The target was CheE, a chemotaxis protein from Brevundimonas; the sequence used may be a single domain of it. Its site was mostly helical, with aromatic and aliphatic side chains lying among several acidic ones.

Target sequence: MTEPVAAPKPSTVRRVHTSLQRQMARPGGRLIIEAESRANQALDEQRDHVFTLLTANVDAIEALCATRPQDAPAQVYAFASAMVDMAGYLDVPTFFEAAFSLCEIADRMKSAGSWSWPSIEVHVRALRLTLAAQGQTSADSERLLEGLRALTAHVPPVG

Starting minibinder, 67 residues: MTFREKLEFLYNAGRLMRKNPGMTRKEAYRQLVEEGLSEKDIAELREFLLHEPGNPELAKELEEAAA

A model of the two together, with the target as the first chain:
Amino acid sequence: MTEPVAAPKPSTVRRVHTSLQRQMARPGGRLIIEAESRANQALDEQRDHVFTLLTANVDAIEALCATRPQDAPAQVYAFASAMVDMAGYLDVPTFFEAAFSLCEIADRMKSAGSWSWPSIEVHVRALRLTLAAQGQTSADSERLLEGLRALTAHVPPVG
Amino acid sequence: MTFREKLEFLYNAGRLMRKNPGMTRKEAYRQLVEEGLSEKDIAELREFLLHEPGNPELAKELEEAAA
Repeated sequence: MTEPVAAPKPSTVRRVHTSLQRQMARPGGRLIIEAESRANQALDEQRDHVFTLLTANVDAIEALCATRPQDAPAQVYAFASAMVDMAGYLDVPTFFEAAFSLCEIADRMKSAGSWSWPSIEVHVRALRLTLAAQGQTSADSERLLEGLRALTAHVPPVG
Repeated sequence: MTFREKLEFLYNAGRLMRKNPGMTRKEAYRQLVEEGLSEKDIAELREFLLHEPGNPELAKELEEAAA
């Protein structure tokens, strides 16, 4: 029931708490706790939305592995690169490393004319595993990322 | 800018938005640009974003943030 009225007024509504010493003595009032809780809830909802979008991008790449259309290299790259800022928002660095590896290997394979669908499929698996681990580092994720680096190392960079 | 640095720019912008509730992507880009990208770097990054299908809106936001 919080449909706000039309245009927000200038910040006069927020000026109420400018009396510094008294109102900052302890942020324990319900208003402060409620504001922090509401902000945290909004951040959680935005994070869930970004997670859904990121998962949809992984799904799209996996679908390309199944259909293997002729323009798939460009589409794989487009989906992989779009996931990178979402990975930053979710703060999932091991997922970022998998997504970066996918971008790099896709770019190299396209330029070399030597596209490998099994290499893409390994990356899809790595993306899902690192996302399920919420980007946390583990012995399993480090081994996985090292395997991805080995795959990319077998495809020379375009110079 | 290297290939990794271009992708790290995108990652770091997402991290800034996470750390600063309400910050738009354009505002995050502007902060990163002001922290150390030369005009040459901005041009290279813009070109990278324009030619990555699915990212023309990101290129537009970078252009506006750097203006």

All structures and effects on binding were computed, not measured, and reflect how a predictive model judged each interface. Substitutions always refer to the binder.

## Step 1: L10F, Y11R and R15I

Together, L10F, Y11R and R15I gave a large predicted loss against the start. In the binder's first helix, Leu10 had rested on the target's Val84, Tyr11 had covered Ala87, Gly88 and Phe96, and Arg15 had formed a salt bridge with Asp91. The variant could not be placed reliably, and no single substitution could be blamed.

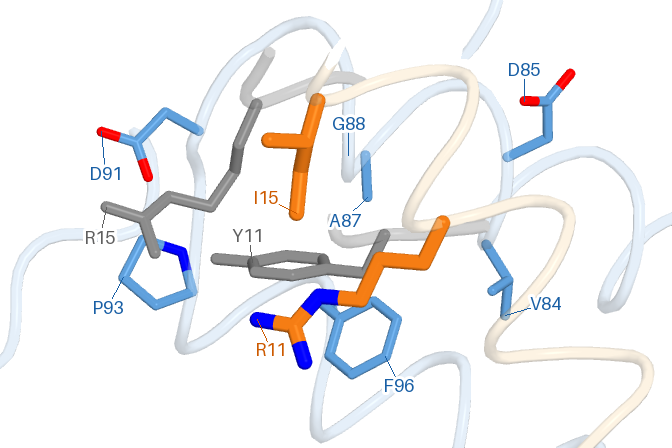
Y11R and R15I near target Gly88, Asp91 and Phe96, with old side chains gray, new ones orange and target residues blue. Only one of the repeated predictions is pictured each time, with dashes for its possible hydrogen bonds; the discussion ignores those that don't recur across predictions.

## Step 2: R18I, F48W and N55Q

The variant with R18I, F48W and N55Q scored far below the start. Binder Arg18 had lain against the target's Tyr89, Phe48 had grazed Tyr77, and the loop residue Asn55 had hydrogen-bonded to Ser81. Removing the positive charge near target Arg47 might have eased repulsion, but the combination yielded no dependable complex.

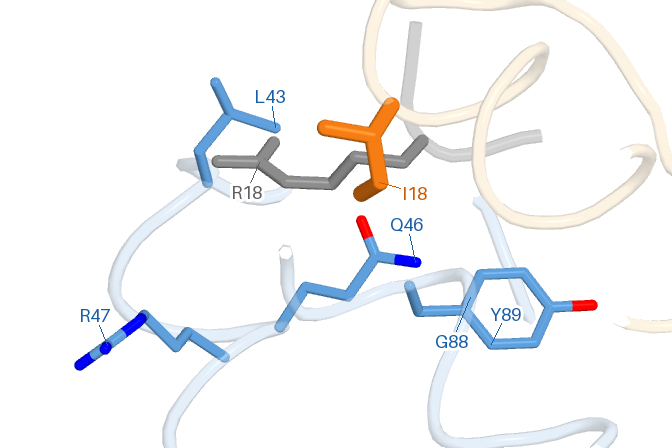
R18I beside target Leu43, Arg47 and Tyr89.

## Step 3: G14W

With G14W alone, predicted binding was sharply reduced. Gly14, in the first helix, had sat just within reach of the target's Asp85, Gly88 and Tyr89. The variant's position was uncertain, but so close an approach probably left no room for an indole ring.

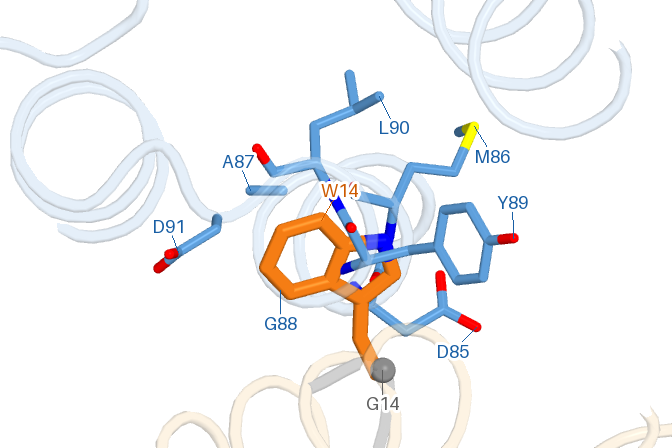
G14W laid onto the earlier design's pose, near target Asp85, Gly88 and Tyr89.

## Step 4: R15E, M17A and L58H

Combining R15E, M17A and L58H brought a large predicted loss. The binder shifted, with Glu15 making a backbone hydrogen bond to target Gly88, Ala17 still meeting Tyr89, and His58, in the fourth helix, hydrogen-bonding to Asp85. The salt bridge to target Asp91 disappeared, as did binder Glu8's contact with Phe96. An acid near Asp91 and thinner cover for Tyr89 may both have contributed.

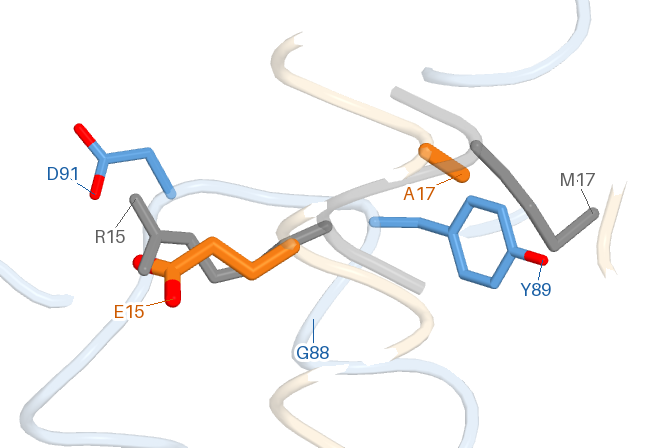
R15E and M17A with target Gly88, Tyr89 and Asp91.

## Step 5: Y11R, E52G and P53M

Y11R, E52G and P53M left the design far below the start, without a credible binding geometry. Besides removing the ring that had met target Phe96, they altered the third helix, where Glu52 had touched the target's Tyr77 and Pro53 its Ala78. Either region could have accounted for the result.

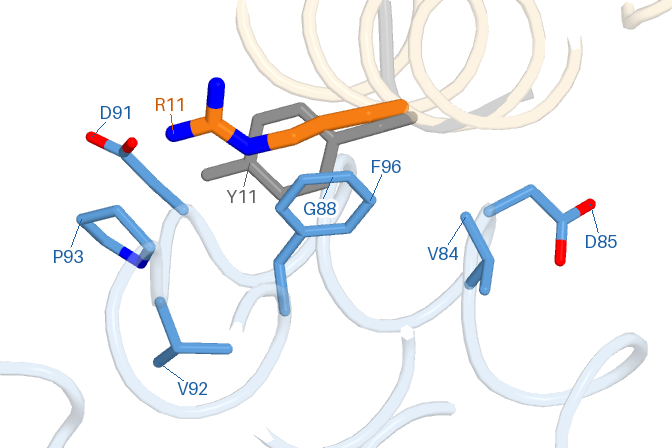
Y11R laid onto the earlier design's pose, near target Gly88, Pro93 and Phe96.

## Step 6: Y11V

On its own, Y11V caused a large predicted loss, and no trustworthy complex emerged. Valine kept the position hydrophobic, but was probably too short to span the target's Ala87, Gly88 and Phe96 as tyrosine had. A glycine in a helix leaves an open patch on which a flat ring can lie.

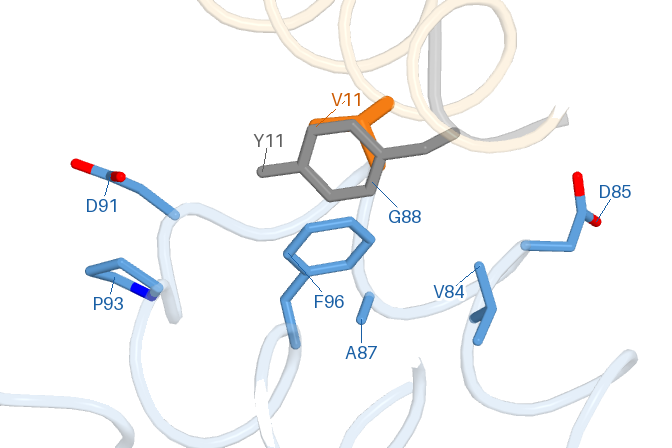
Y11V facing target Ala87, Gly88 and Phe96.

## Step 7: R25H

After R25H, predicted binding was essentially unchanged, and the start remained the best design so far. Arg25, in the second helix, had formed a salt bridge with target Asp85, whereas histidine only brushed that residue in a shifted pose. The ion pair therefore seemed dispensable, as those open to water often are.

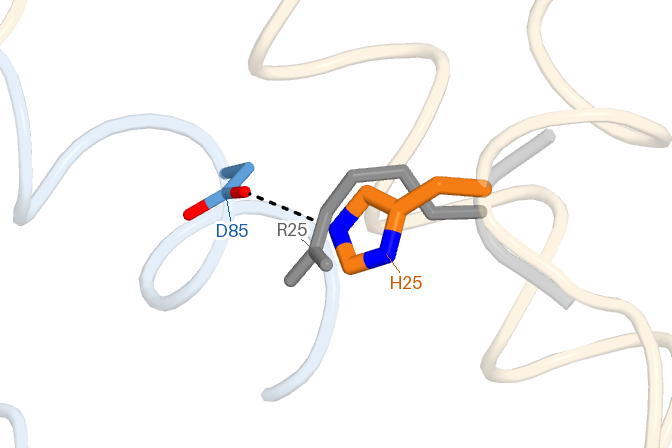
R25H opposite target Asp85.

## Step 8: E8R

The charge reversal E8R greatly reduced predicted binding. Glu8, in the first helix, had leaned on target Phe96, and the variant had no well-defined placement. That packing contact did not explain why charge or side-chain length should matter so much here.

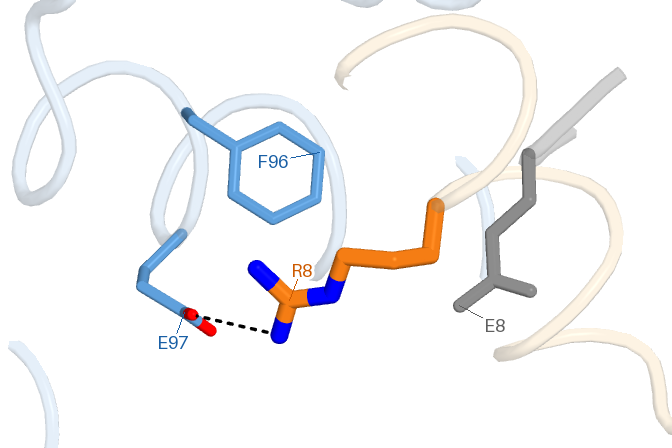
E8R next to target Phe96 and Glu97.

## Step 9: Y11K

Y11K scored far below the start and left the binder's position unresolved. Lysine offered more reach than valine, but its flexible, charged chain was presumably a poor substitute for a ring against the target's Ala87, Gly88 and Phe96. The two combinations containing Y11R fitted the same reading.

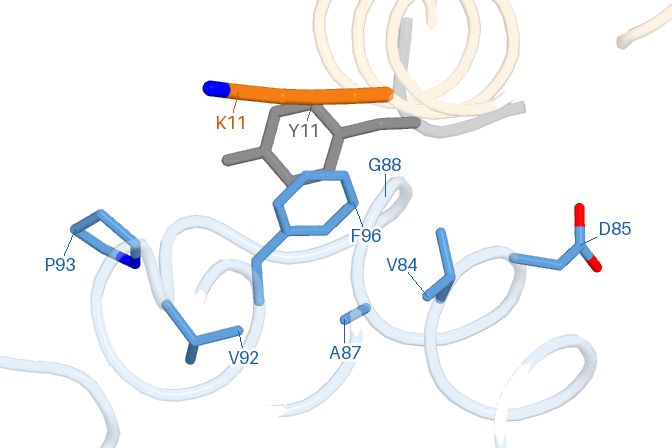
Y11K among target Ala87, Gly88, Pro93 and Phe96.

## Step 10: G14L

A predicted loss followed G14L, though a smaller one than with tryptophan. Leucine pressed against the target's Asp85 and Gly88, but the binder adopted a different pose. Added bulk apparently displaced the helix, so fuller contact at one residue did not mean a better fit overall.

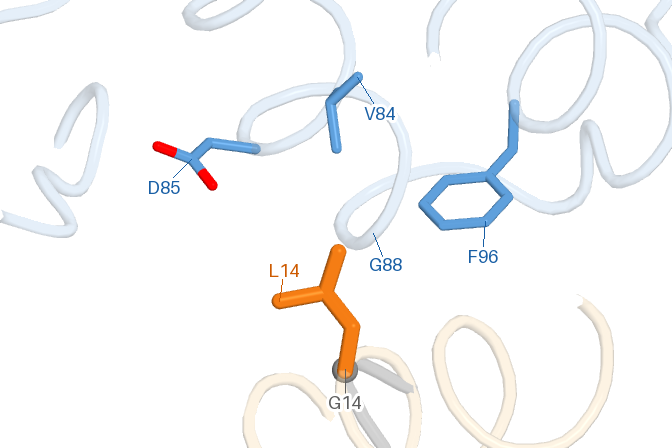
G14L near target Val84, Asp85 and Gly88, with the old binder laid onto the new pose.

## Step 11: R15K

R15K produced a predicted gain and was carried forward in the best design so far. Lysine gave up the salt bridge to target Asp91 but stayed against Gly88, now with a hydrogen bond between the two backbones. Glu15 had made that bond too, in a variant that fared badly, so the benefit may have come from closer seating with the positive charge preserved.

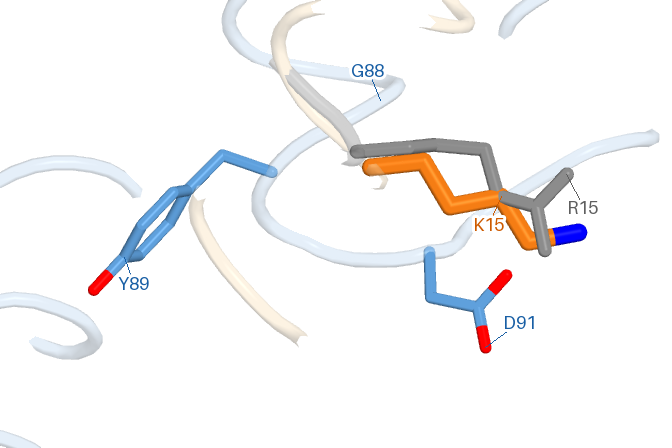
R15K alongside target Gly88, Tyr89 and Asp91.

## Step 12: L7M, Y11F and N12D

Adding L7M, Y11F and N12D to the Lys15 design reduced predicted binding. Met7 kept leucine's contacts with target Val84, Phe100 and Cys103 and also reached Ser81 and Phe96. Phe11 held tyrosine's patch and added target Val92, while position 12 made no lasting contact before or after. These contacts did not explain the loss, although the missing hydroxyl or the extra negative charge might have played a part.

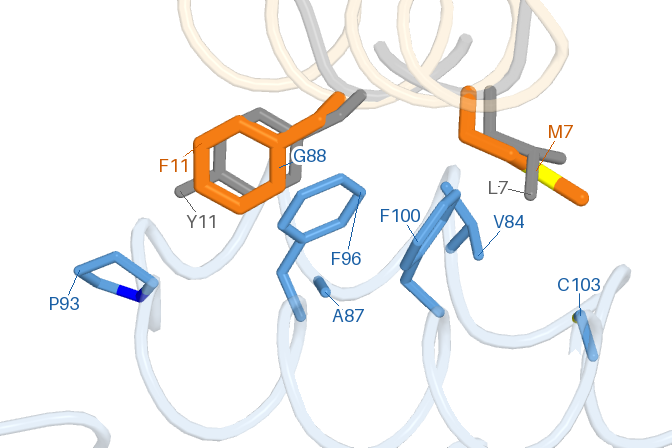
Y11F and L7M with target Val84, Gly88, Phe96 and Phe100.

## Step 13: E8D, R18M and E52I

E8D, R18M and E52I together caused a large predicted loss, with no reliable arrangement of the chains. In the best design so far, Arg18 had met the target's Tyr89 and Asp91 and hydrogen-bonded to its Leu90 backbone, while Glu52 had hydrogen-bonded to Tyr77. Neither nonpolar replacement was suited to those bonds, and Asp8 may have fallen short of target Phe96.

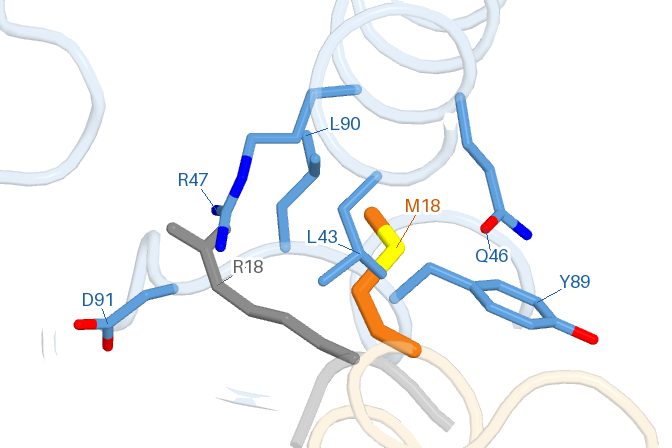
R18M near target Arg47, Tyr89, Leu90 and Asp91.

## Step 14: K15E, E52R and N55Q

With K15E, E52R and N55Q, the variant scored far below the best design so far. In a shifted pose, binder Arg52 gained a salt bridge to target Asp85 and a hydrogen bond to the Ser81 backbone, and binder Arg18 paired with Asp91. Gln55 remained peripheral, while Glu15 lost the backbone bond to target Gly88. Looser seating there may have outweighed the new ion pairs.

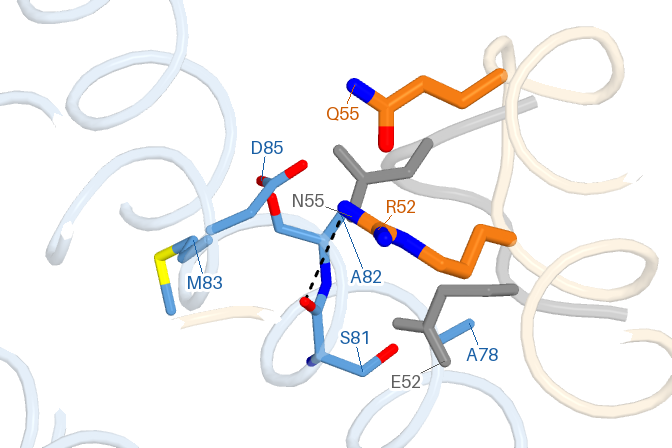
E52R and N55Q near target Ser81, Ala82 and Asp85, with the old binder laid onto the new pose.

## Step 15: L7M, L10M and P53V

With L7M, L10M and P53V, predicted binding was improved, and all three joined Lys15 in the best design so far. Met7 stayed on the target's Val84, Phe100 and Cys103, and Met10 settled onto Val84 and Asp85, which Leu10 had only skimmed in the Lys15 design. As the pose shifted, position 53 moved from target Tyr77 and Ala78 to Ser81, and binder Glu52 left Tyr77. Flexible methionines may have followed the target helices more closely, but no substitution was tested alone.

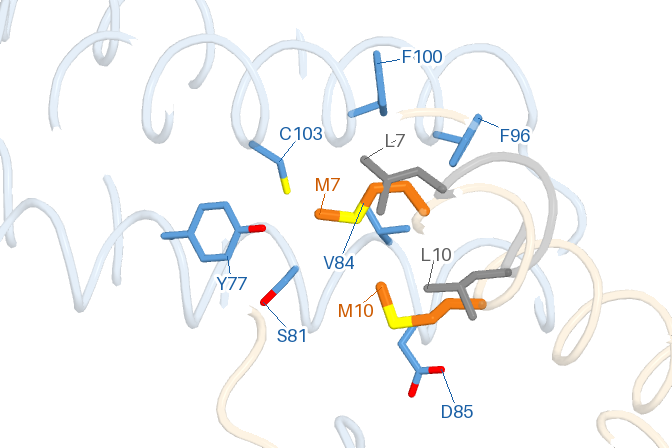
L7M and L10M with target Val84, Asp85, Phe100 and Cys103.

## Step 16: R4Q, M23R and K26Q

R4Q, M23R and K26Q led to a large predicted loss against that design. The binder shifted, and Gln4, early in the first helix, still lay on target Phe100 but lacked arginine's salt bridge to Glu97. Positions 23 and 26 had no persistent target contact in either design, making the lost ion pair the likeliest cause, though an unproven one.

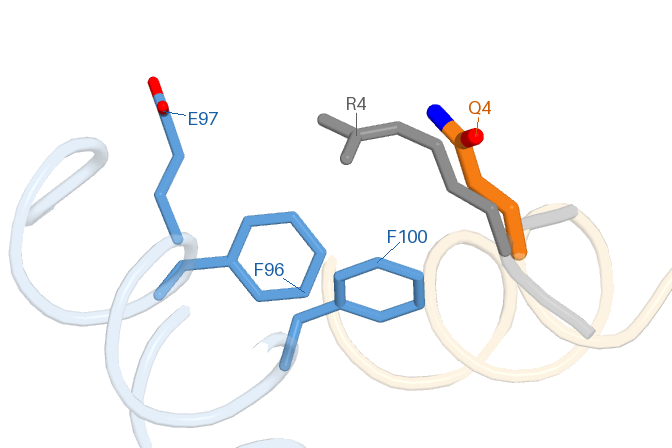
R4Q beside target Phe96, Glu97 and Phe100.

## Step 17: M10F, R18D and R25L

The combination M10F, R18D and R25L scored far below the best design so far and gave no convincing complex. A rigid ring replaced the methionine on target Val84 and Asp85, a short acid replaced the arginine on Tyr89, and leucine could not form a salt bridge with Asp85. Since R25H had been tolerated, the first two substitutions were the stronger suspects.

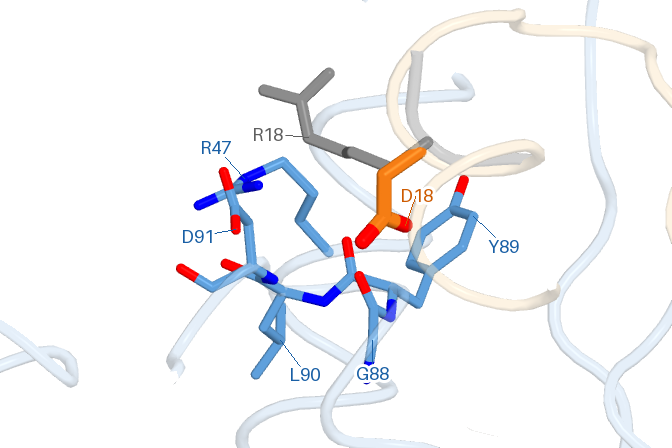
R18D laid onto the earlier design's pose, near target Arg47, Tyr89 and Asp91.

## The best design and what the site favored

The best design overall came from step 15. It carried L7M, L10M, R15K and P53V, scored far above the start and had a confidently predicted interface.

Final sequence: MTFREKMEFMYNAGKLMRKNPGMTRKEAYRQLVEEGLSEKDIAELREFLLHEVGNPELAKELEEAAA

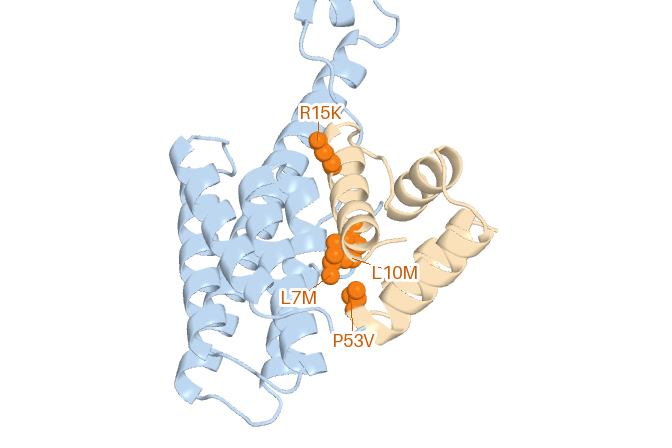
The whole final complex, with the target pale blue, the binder pale orange and side chains that differ from the start as orange spheres.

The predictions favored an interface carried by the binder's first helix. Its hydrophobic Phe3, Met7 and Met10 covered the target's Tyr77, Val84, Phe100 and Cys103, supported by Val53 of the third helix on Ser81. Single substitutions gave the firmest preferences: tyrosine at 11 over target Ala87, Gly88 and Phe96, glycine at 14 where the chains came close, glutamate over arginine at 8, and lysine over arginine at 15. Combined substitutions suggested keeping arginine at 4, for target Glu97 and Phe100, and at 18, for Tyr89, despite nearby Arg47. The salt bridge from position 25 appeared optional.

The predictions disfavored bulk at 14 and small or positively charged residues at 11. Less certainly, they also disfavored phenylalanine at 10, an acid at 15, and nonpolar or acidic residues at 18. Close seating of the first helix seemed to matter more for predicted binding than additional salt bridges around it.